Designing a nanobody against a Bacillales autolysin

The target is an autolysin from Bacillales, or possibly one domain of it. Autolysins are enzymes that cut the bacterial cell wall. The binding site consists mainly of two loop segments, bordered by helices, that mix hydrophobic and acidic side chains.

Target sequence: MKIIQKNFQFLESFEPLEKVQNIIVHHTSRAHMTADECHEFHQKERGWSGIGYNYFIEKNGNIIEGRGQHVGAHAYGHNRTSIGICITGDFDIETPTNQQWTSFLWLSSYMMKLYNLQPNQVLGHRELEGVQKSCPGILIDLDEVRSQVMEYITM

The binder is a nanobody of 122 residues, numbered sequentially rather than by an antibody scheme.

Starting sequence: QVQLVESGGGLVQAGGSLRLSCAASGRTSSTLLLGWFRQAPGKERDIVAAILIDKDKIYYADSVKGRFTISRDNAKNTVYLQMNSLKPEDTAVYYCNAVSLRRGTRETYSSWGQGTQVTVSS

Backbone model:
Amino acid sequence: MKIIQKNFQFLESFEPLEKVQNIIVHHTSRAHMTADECHEFHQKERGWSGIGYNYFIEKNGNIIEGRGQHVGAHAYGHNRTSIGICITGDFDIETPTNQQWTSFLWLSSYMMKLYNLQPNQVLGHRELEGVQKSCPGILIDLDEVRSQVMEYITM
Amino acid sequence: QVQLVESGGGLVQAGGSLRLSCAASGRTSSTLLLGWFRQAPGKERDIVAAILIDKDKIYYADSVKGRFTISRDNAKNTVYLQMNSLKPEDTAVYYCNAVSLRRGTRETYSSWGQGTQVTVSS
């Protein structure tokens, strides 16, 4: 497994992440959005420098570096203390592909080792205080996600 | 395949109530989710409420909690959305959705109804 670096053009540089307390899981709420399309969407529709997620997992399981280990724009009030992993899809109406799940587990394990995190620090966007969205989709059982992460790191 | 037919939409004054129905037919045994989504003019379709069948759980969007109730009649393969204390911002086309597994795979597919208009006037 590897993290693919695209040469995204960001309009600014970002602060490095120093203290990460959570991995926060997102979906695009779009069945077909790629990392490049997400970068363009965040620039054009949100007025942001570019893709806000730290990492982006495409339908085929490719792990694309967005903002990487820099402060993202993915969870209001939590960007400076979290890694945002986006799995593309609309998980209110579908489930991730097997390749997406394999990549998510590997990436989460890698980030947990890097930042000394435990499975209970893997959260869905909707689990954050004040969030009024279904993100990362209602078909994503976040207790099961944490169980699968636990199982993965203990193998 | 699962086929879905919605009914119960209409025009109602703010503060009023409507009950939407969605009759499901066809191959329903592999259905993971039955739910309601809505799409307001110029907005993306968004989830309102759903029953996660294999988990025996119910989800509500925060904007409708305490006002809307989803329920299911297994004998009739029908899901209902009781909408109380309606507000103008509830105005949208409401769609019934079923998410099902394809036979012999982990792959899912969605089936959608035709939609029913709900208009809440102030």

At the start, the binder's framework residues Phe37, Ile47 and Trp112 lie against a patch formed by target Asp92, Ile93 and Ile138, and all three CDR loops add contacts. Every structure and binding effect here is a computational prediction, with no experimental measurement behind it. Each variant is made from the running best and compared with it, and substitutions are always in the binder.

1. Problem: What do the CDR3 substitutions V99K and T108I do to the starting design? Solution: The variant is far less likely to bind, by the model. Binder Val99 packs against target Ile93 and Leu139, while Thr108 hydrogen-bonds to the backbone of target Thr95. Lysine would bring charge to a hydrophobic patch, and isoleucine has no hydroxyl. Either could hurt, but the model finds no reliable binding geometry to examine. The starting design stays.

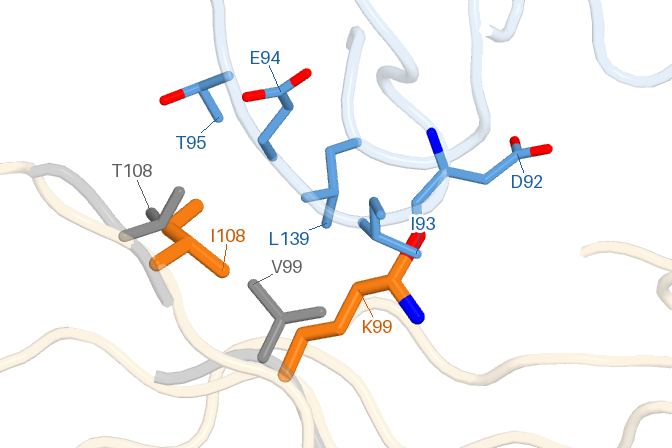
V99K and T108I near target Ile93, Thr95 and Leu139, with old side chains in gray, new ones in orange and target residues in blue, as in all close-ups. Dashes in these pictures mark polar contacts in a single prediction; the text counts only contacts that most of the models share.

2. Problem: How does L33K in CDR1 fare together with Y59W in CDR2? Solution: The pair is predicted to improve binding, and both are carried forward. Binder Leu33 touches target Ile138 and Leu139, whereas Lys33 keeps only Leu139, presumably through its hydrocarbon stem. Trp59 covers target Ser134 and Ile138 as tyrosine does, with a broader ring that may pack better. This variant cannot divide the credit between them.

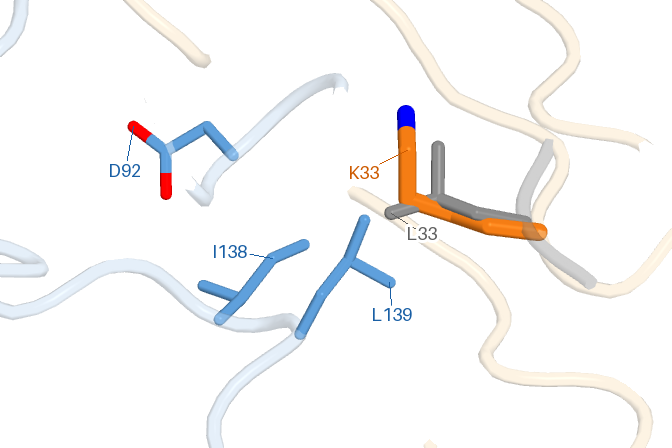
L33K beside target Asp92, Ile138 and Leu139.

3. Problem: What follows from L52P in CDR2 with T108Y in CDR3? Solution: A large predicted loss follows, and neither is kept. In the running best, binder Leu52 rests on target Ile138, and Thr108 hydrogen-bonds to target Thr95, including its backbone. Proline could distort CDR2, and tyrosine holds its hydroxyl much farther out than threonine. The variant has no dependable placement, so both explanations remain conjecture.

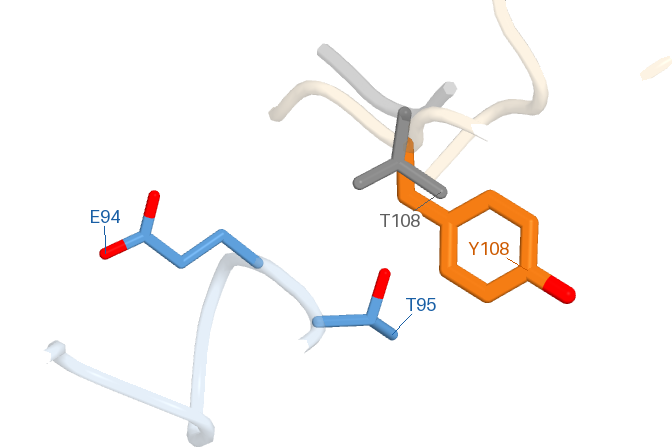
T108Y beside target Glu94 and Thr95.

4. Problem: What happens when the same positions take L52A and T108P? Solution: This variant is predicted to bind far more weakly and is dropped. Alanine removes most of the side chain that meets target Ile138, while proline removes the hydroxyl facing target Thr95 and constrains the CDR3 backbone. The model again cannot place the binder with confidence, and neither substitution can be singled out.

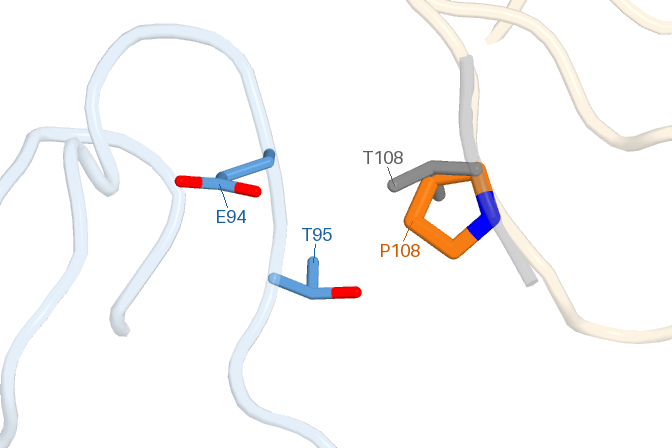
T108P near target Glu94 and Thr95, with the variant laid onto the earlier design's pose.

5. Problem: How does K33V with S110A, in CDR3, compare with the running best? Solution: It is a predicted loss, so the running best stands. The shorter Val33 only grazes target Leu139. Ala110 still touches target Ile93 but cannot make serine's hydrogen bond to that residue's backbone, and binder Lys55 stops packing against target Asp141. Lost reach and a lost hydroxyl are both plausible causes.

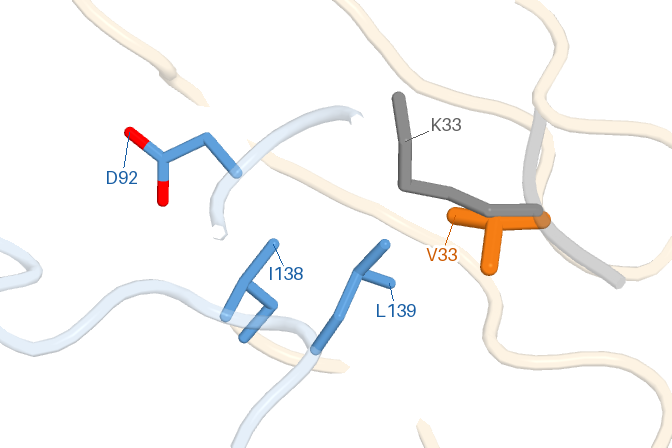
K33V near target Asp92, Ile138 and Leu139.

6. Problem: What does K33R do on its own? Solution: It is predicted to impair binding, and lysine stays. Binder Arg33 keeps the contact with target Leu139, adds Ile138 and hydrogen-bonds to the backbone of target Asp92. These contacts do not explain the loss. The bulkier guanidinium group may be harder to accommodate, despite carrying the same charge.

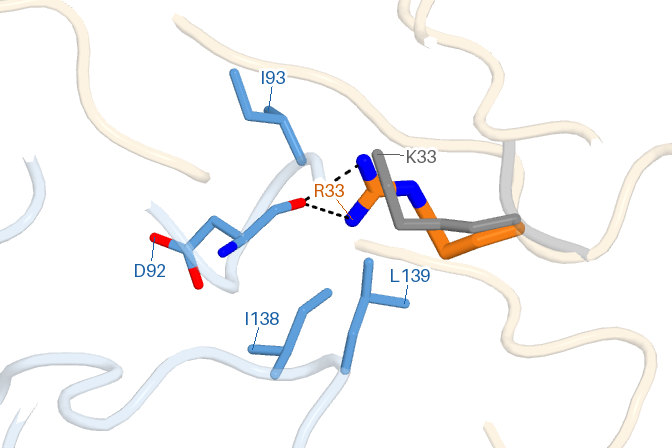
K33R among target Asp92, Ile93, Ile138 and Leu139.

7. Problem: What is the effect of V99A with T108S? Solution: Predicted binding is about unchanged, and the running best is retained. Binder Ala99 makes only glancing contact with target Ile93 and Leu139, where valine packs. Ser108 preserves the hydrogen bonding to target Thr95 and also packs against it. This suggests that a small hydroxyl side chain suffices at 108, although a gain at one position could mask a loss at the other.

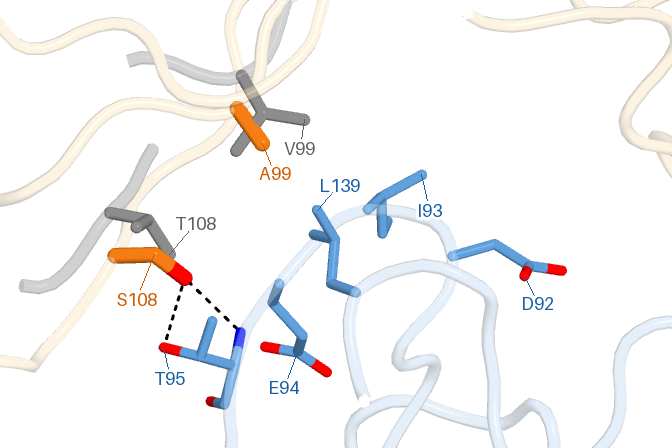
V99A and T108S near target Ile93, Thr95 and Leu139.

8. Problem: What comes of N97W at the base of CDR3? Solution: The model makes this variant much less likely to bind, and it is discarded. Binder Asn97 merely brushes target Ile93, and with tryptophan no convincing complex emerges. A light contact need not mean spare room: the large ring probably crowds the interface or disturbs the binder's own packing.

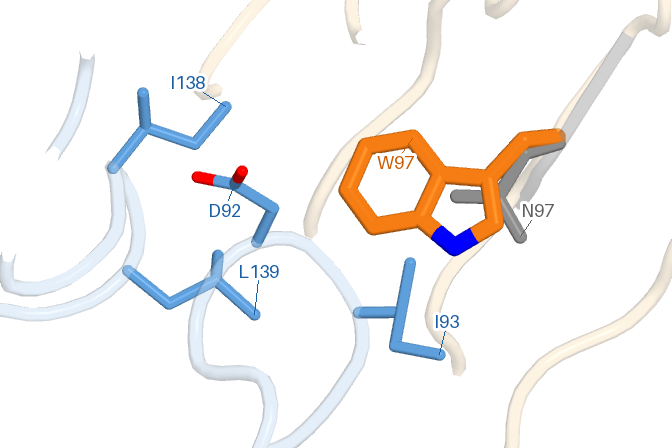
N97W near target Asp92, Ile93, Ile138 and Leu139, with the variant laid onto the earlier design's pose.

9. Problem: How do L52M and K55T in CDR2 affect the design? Solution: Together they are predicted to weaken binding, so neither is adopted. Binder Met52 packs on target Leu139 instead of Ile138. Thr55 has no lasting contact, giving up lysine's packing and salt bridge with target Asp141. Binder Lys57 takes over that salt bridge, so the loss may reflect the shifted packing or the reduced positive charge near an acidic surface.

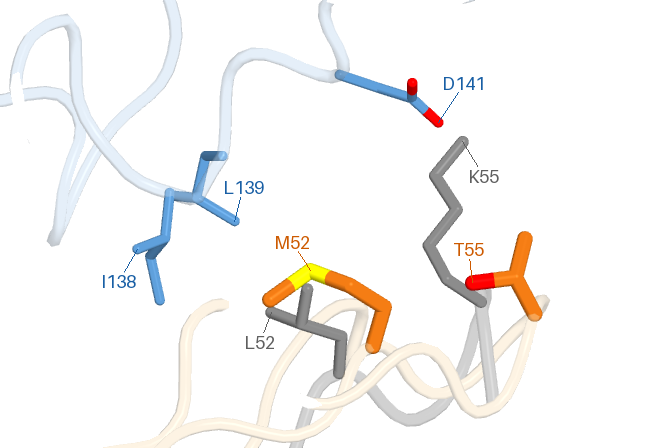
L52M and K55T beside target Ile138, Leu139 and Asp141.

10. Problem: What results from K55H combined with N97Q? Solution: The result is a large predicted loss, with no change to the running best. Histidine is shorter than lysine and mostly neutral, making it a poor partner for target Asp141. Glutamine lengthens binder residue 97 next to target Ile93, which may crowd it as tryptophan appears to. The binder's placement is too uncertain to distinguish these causes.

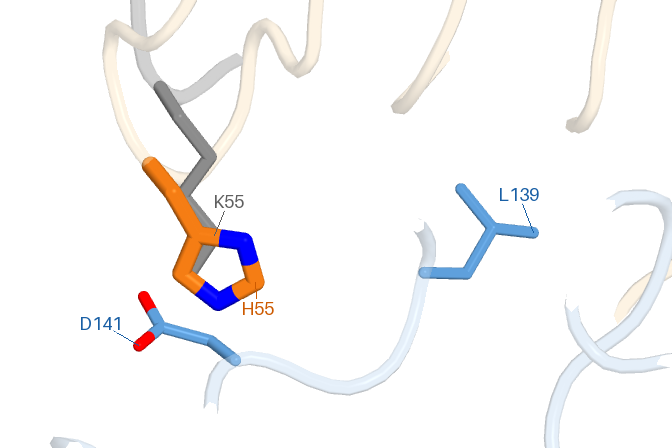
K55H near target Leu139 and Asp141.

11. Problem: How does K33R behave alongside T108V? Solution: The variant is predicted to bind more weakly and is set aside. Binder Arg33 again touches target Leu139 and bonds to the backbone of Asp92. Val108, shaped like threonine but lacking its hydroxyl, trades hydrogen bonding with target Thr95 for packing on Glu94. Since K33R is unfavorable alone, valine's share is unclear.

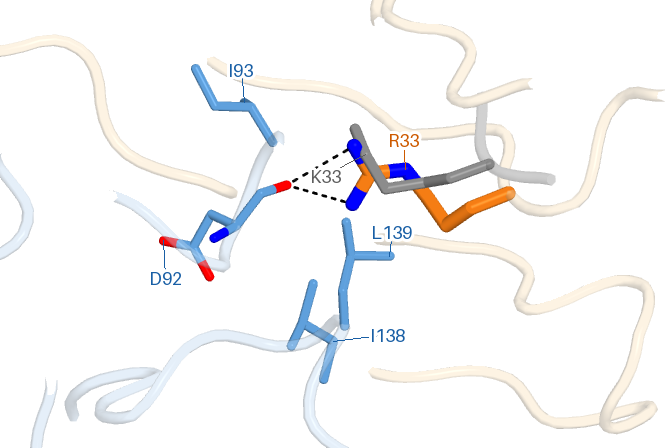
K33R near target Asp92, Ile93, Ile138 and Leu139.

12. Problem: What does R106S in CDR3 do by itself? Solution: It makes little difference to predicted binding and is not adopted here. Binder Arg106 has no persistent target contact, and serine just skims target Asn98. Elsewhere, binder Lys57 gains a salt bridge to target Asp141, while Leu52 loses its packing on target Ile138 and Lys55 its packing on Asp141. These shifts may offset one another.

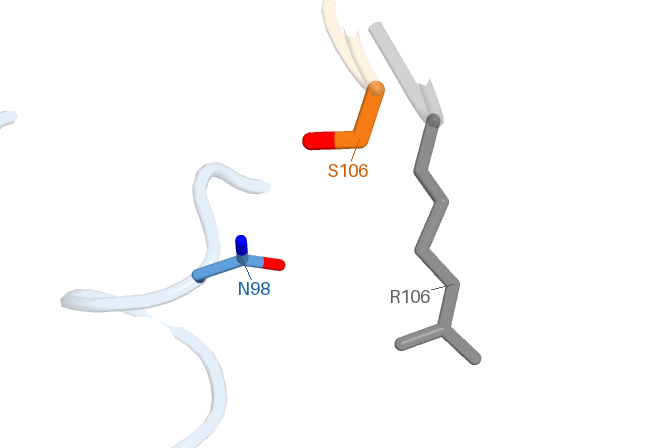
R106S near target Asn98.

13. Problem: What happens when L101G, also in CDR3, accompanies R106S? Solution: This is a predicted gain, and both enter the running best. Neither position contacts the target steadily, before or after, but their neighbors change. Binder Arg103 now hydrogen-bonds to the backbone of target Leu139, and the backbone of binder Gly104 bonds to target Thr95 and Asn98, while Lys55 releases target Asp141. Because R106S alone is neutral, glycine probably lets the loop settle against the target, possibly with help from serine.

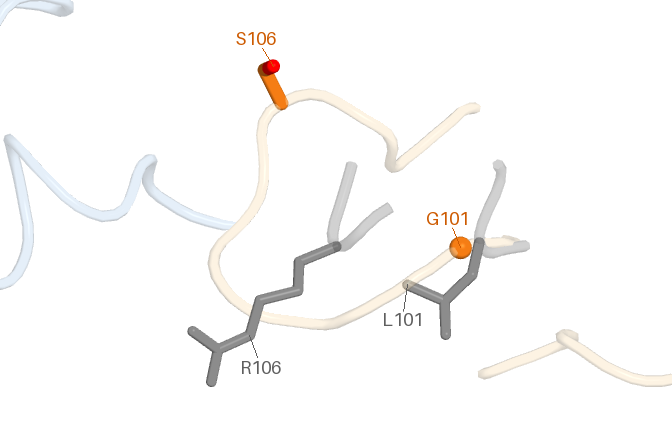
L101G and R106S, with the old binder laid onto the new pose and no target residue close enough to be drawn.

14. Problem: What do A50P in CDR2 and G104L in CDR3 bring? Solution: They are predicted to impair binding severely and are rejected. The binder takes a different pose, with Pro50 packing on target Ile138, which alanine hardly reaches. Residue 104 abandons its backbone bonds to target Thr95 and Asn98, and the leucine lies against target Trp101, Ile140, Asp141, Glu144 and Val145. The new packing seems a poor exchange for the former loop fit, though proline may also contribute.

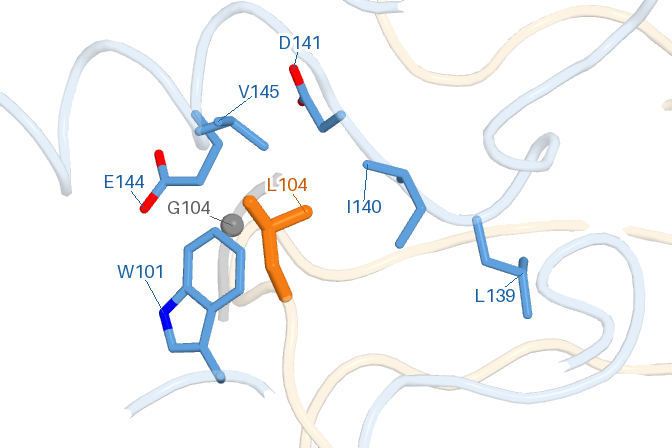
G104L near target Trp101, Ile140, Asp141, Glu144 and Val145, with the old binder laid onto the new pose.

15. Problem: How does the single substitution L52I fare? Solution: The variant is predicted to bind more tightly and becomes the running best. Binder Leu52 now touches only target Leu139, whereas isoleucine spans both Ile138 and Leu139. The two side chains are alike in size and hydrophobicity, so branching closer to the backbone probably gives a better fit to this patch.

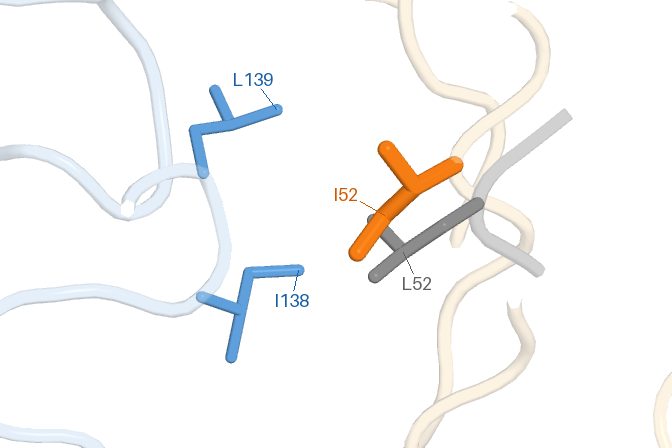
L52I against target Ile138 and Leu139.

16. Problem: What is the outcome of V99L with G104V? Solution: Binding is far less likely, by the model, and both are discarded. Binder Val99 already packs against target Ile93 and Leu139, where leucine may be too long. Gly104 makes a backbone hydrogen bond with target Asn98, in a conformation that valine may not tolerate. No trustworthy pose emerges to separate the effects.

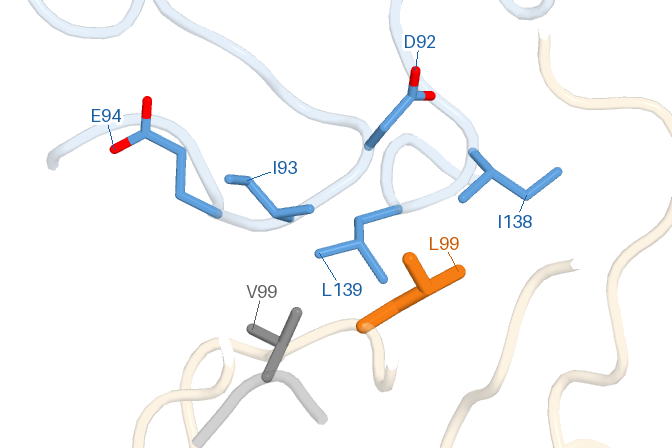
V99L near target Ile93, Ile138 and Leu139.

17. Problem: What does K33L, restoring the original residue, do now? Solution: It is a predicted loss, so Lys33 remains. Both side chains pack on target Ile138 and Leu139, but only lysine hydrogen-bonds to the backbone of target Asp92. With leucine, binder Ile52 loses target Leu139, and Lys55 switches its salt bridge from target Glu144 to Asp141. Binder Glu44 and Asp62 regain their starting contacts with target Arg30 and Gln132. Lysine's advantage may lie in combining packing with a slim polar tip, since arginine makes a similar bond yet is disfavored in an earlier background.

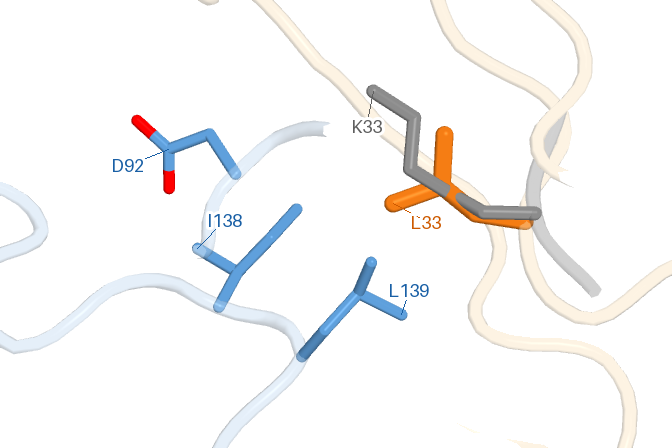
K33L beside target Asp92, Ile138 and Leu139.

The best design overall is variant 15, carrying L33K, L52I, Y59W, L101G and R106S. It has a confidently modelled interface and is much more likely to bind than the starting design, by the model.

Final sequence: QVQLVESGGGLVQAGGSLRLSCAASGRTSSTLKLGWFRQAPGKERDIVAAIIIDKDKIWYADSVKGRFTISRDNAKNTVYLQMNSLKPEDTAVYYCNAVSGRRGTSETYSSWGQGTQVTVSS

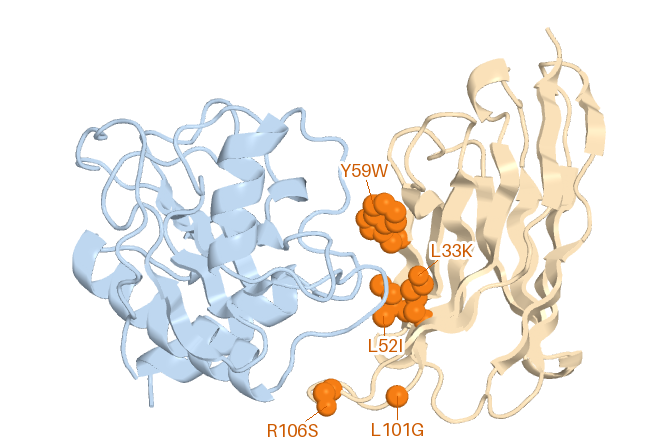
The final complex, with the target in pale blue, the binder in pale orange and side chains that differ from the start as orange spheres.

The predictions favor a binder that covers target Ile93, Ile138 and Leu139 with closely fitted hydrophobic side chains. Binder Phe37, Ile47, Trp59, Val99 and Trp112 supply much of this cover, though their individual contributions are not isolated. Support is most direct for isoleucine at 52 and for lysine at 33, which also reaches the backbone of target Asp92.

Around that core, the favored design places Lys55 and Lys57 against target Glu144 and Asp141, and small hydroxyl side chains at 108 and 110 against the backbones of target Thr95 and Ile93. Glycines at 101 and 104 appear to let CDR3 make its hydrogen bonds to target Leu139 and Asn98.

The predictions argue against arginine or leucine at binder position 33 and tryptophan at 97. On the weaker evidence of paired substitutions, they also discourage prolines at 50, 52 or 108, larger residues at 99 or 104, and removing the charge at 55 or the hydroxyls at 108 and 110.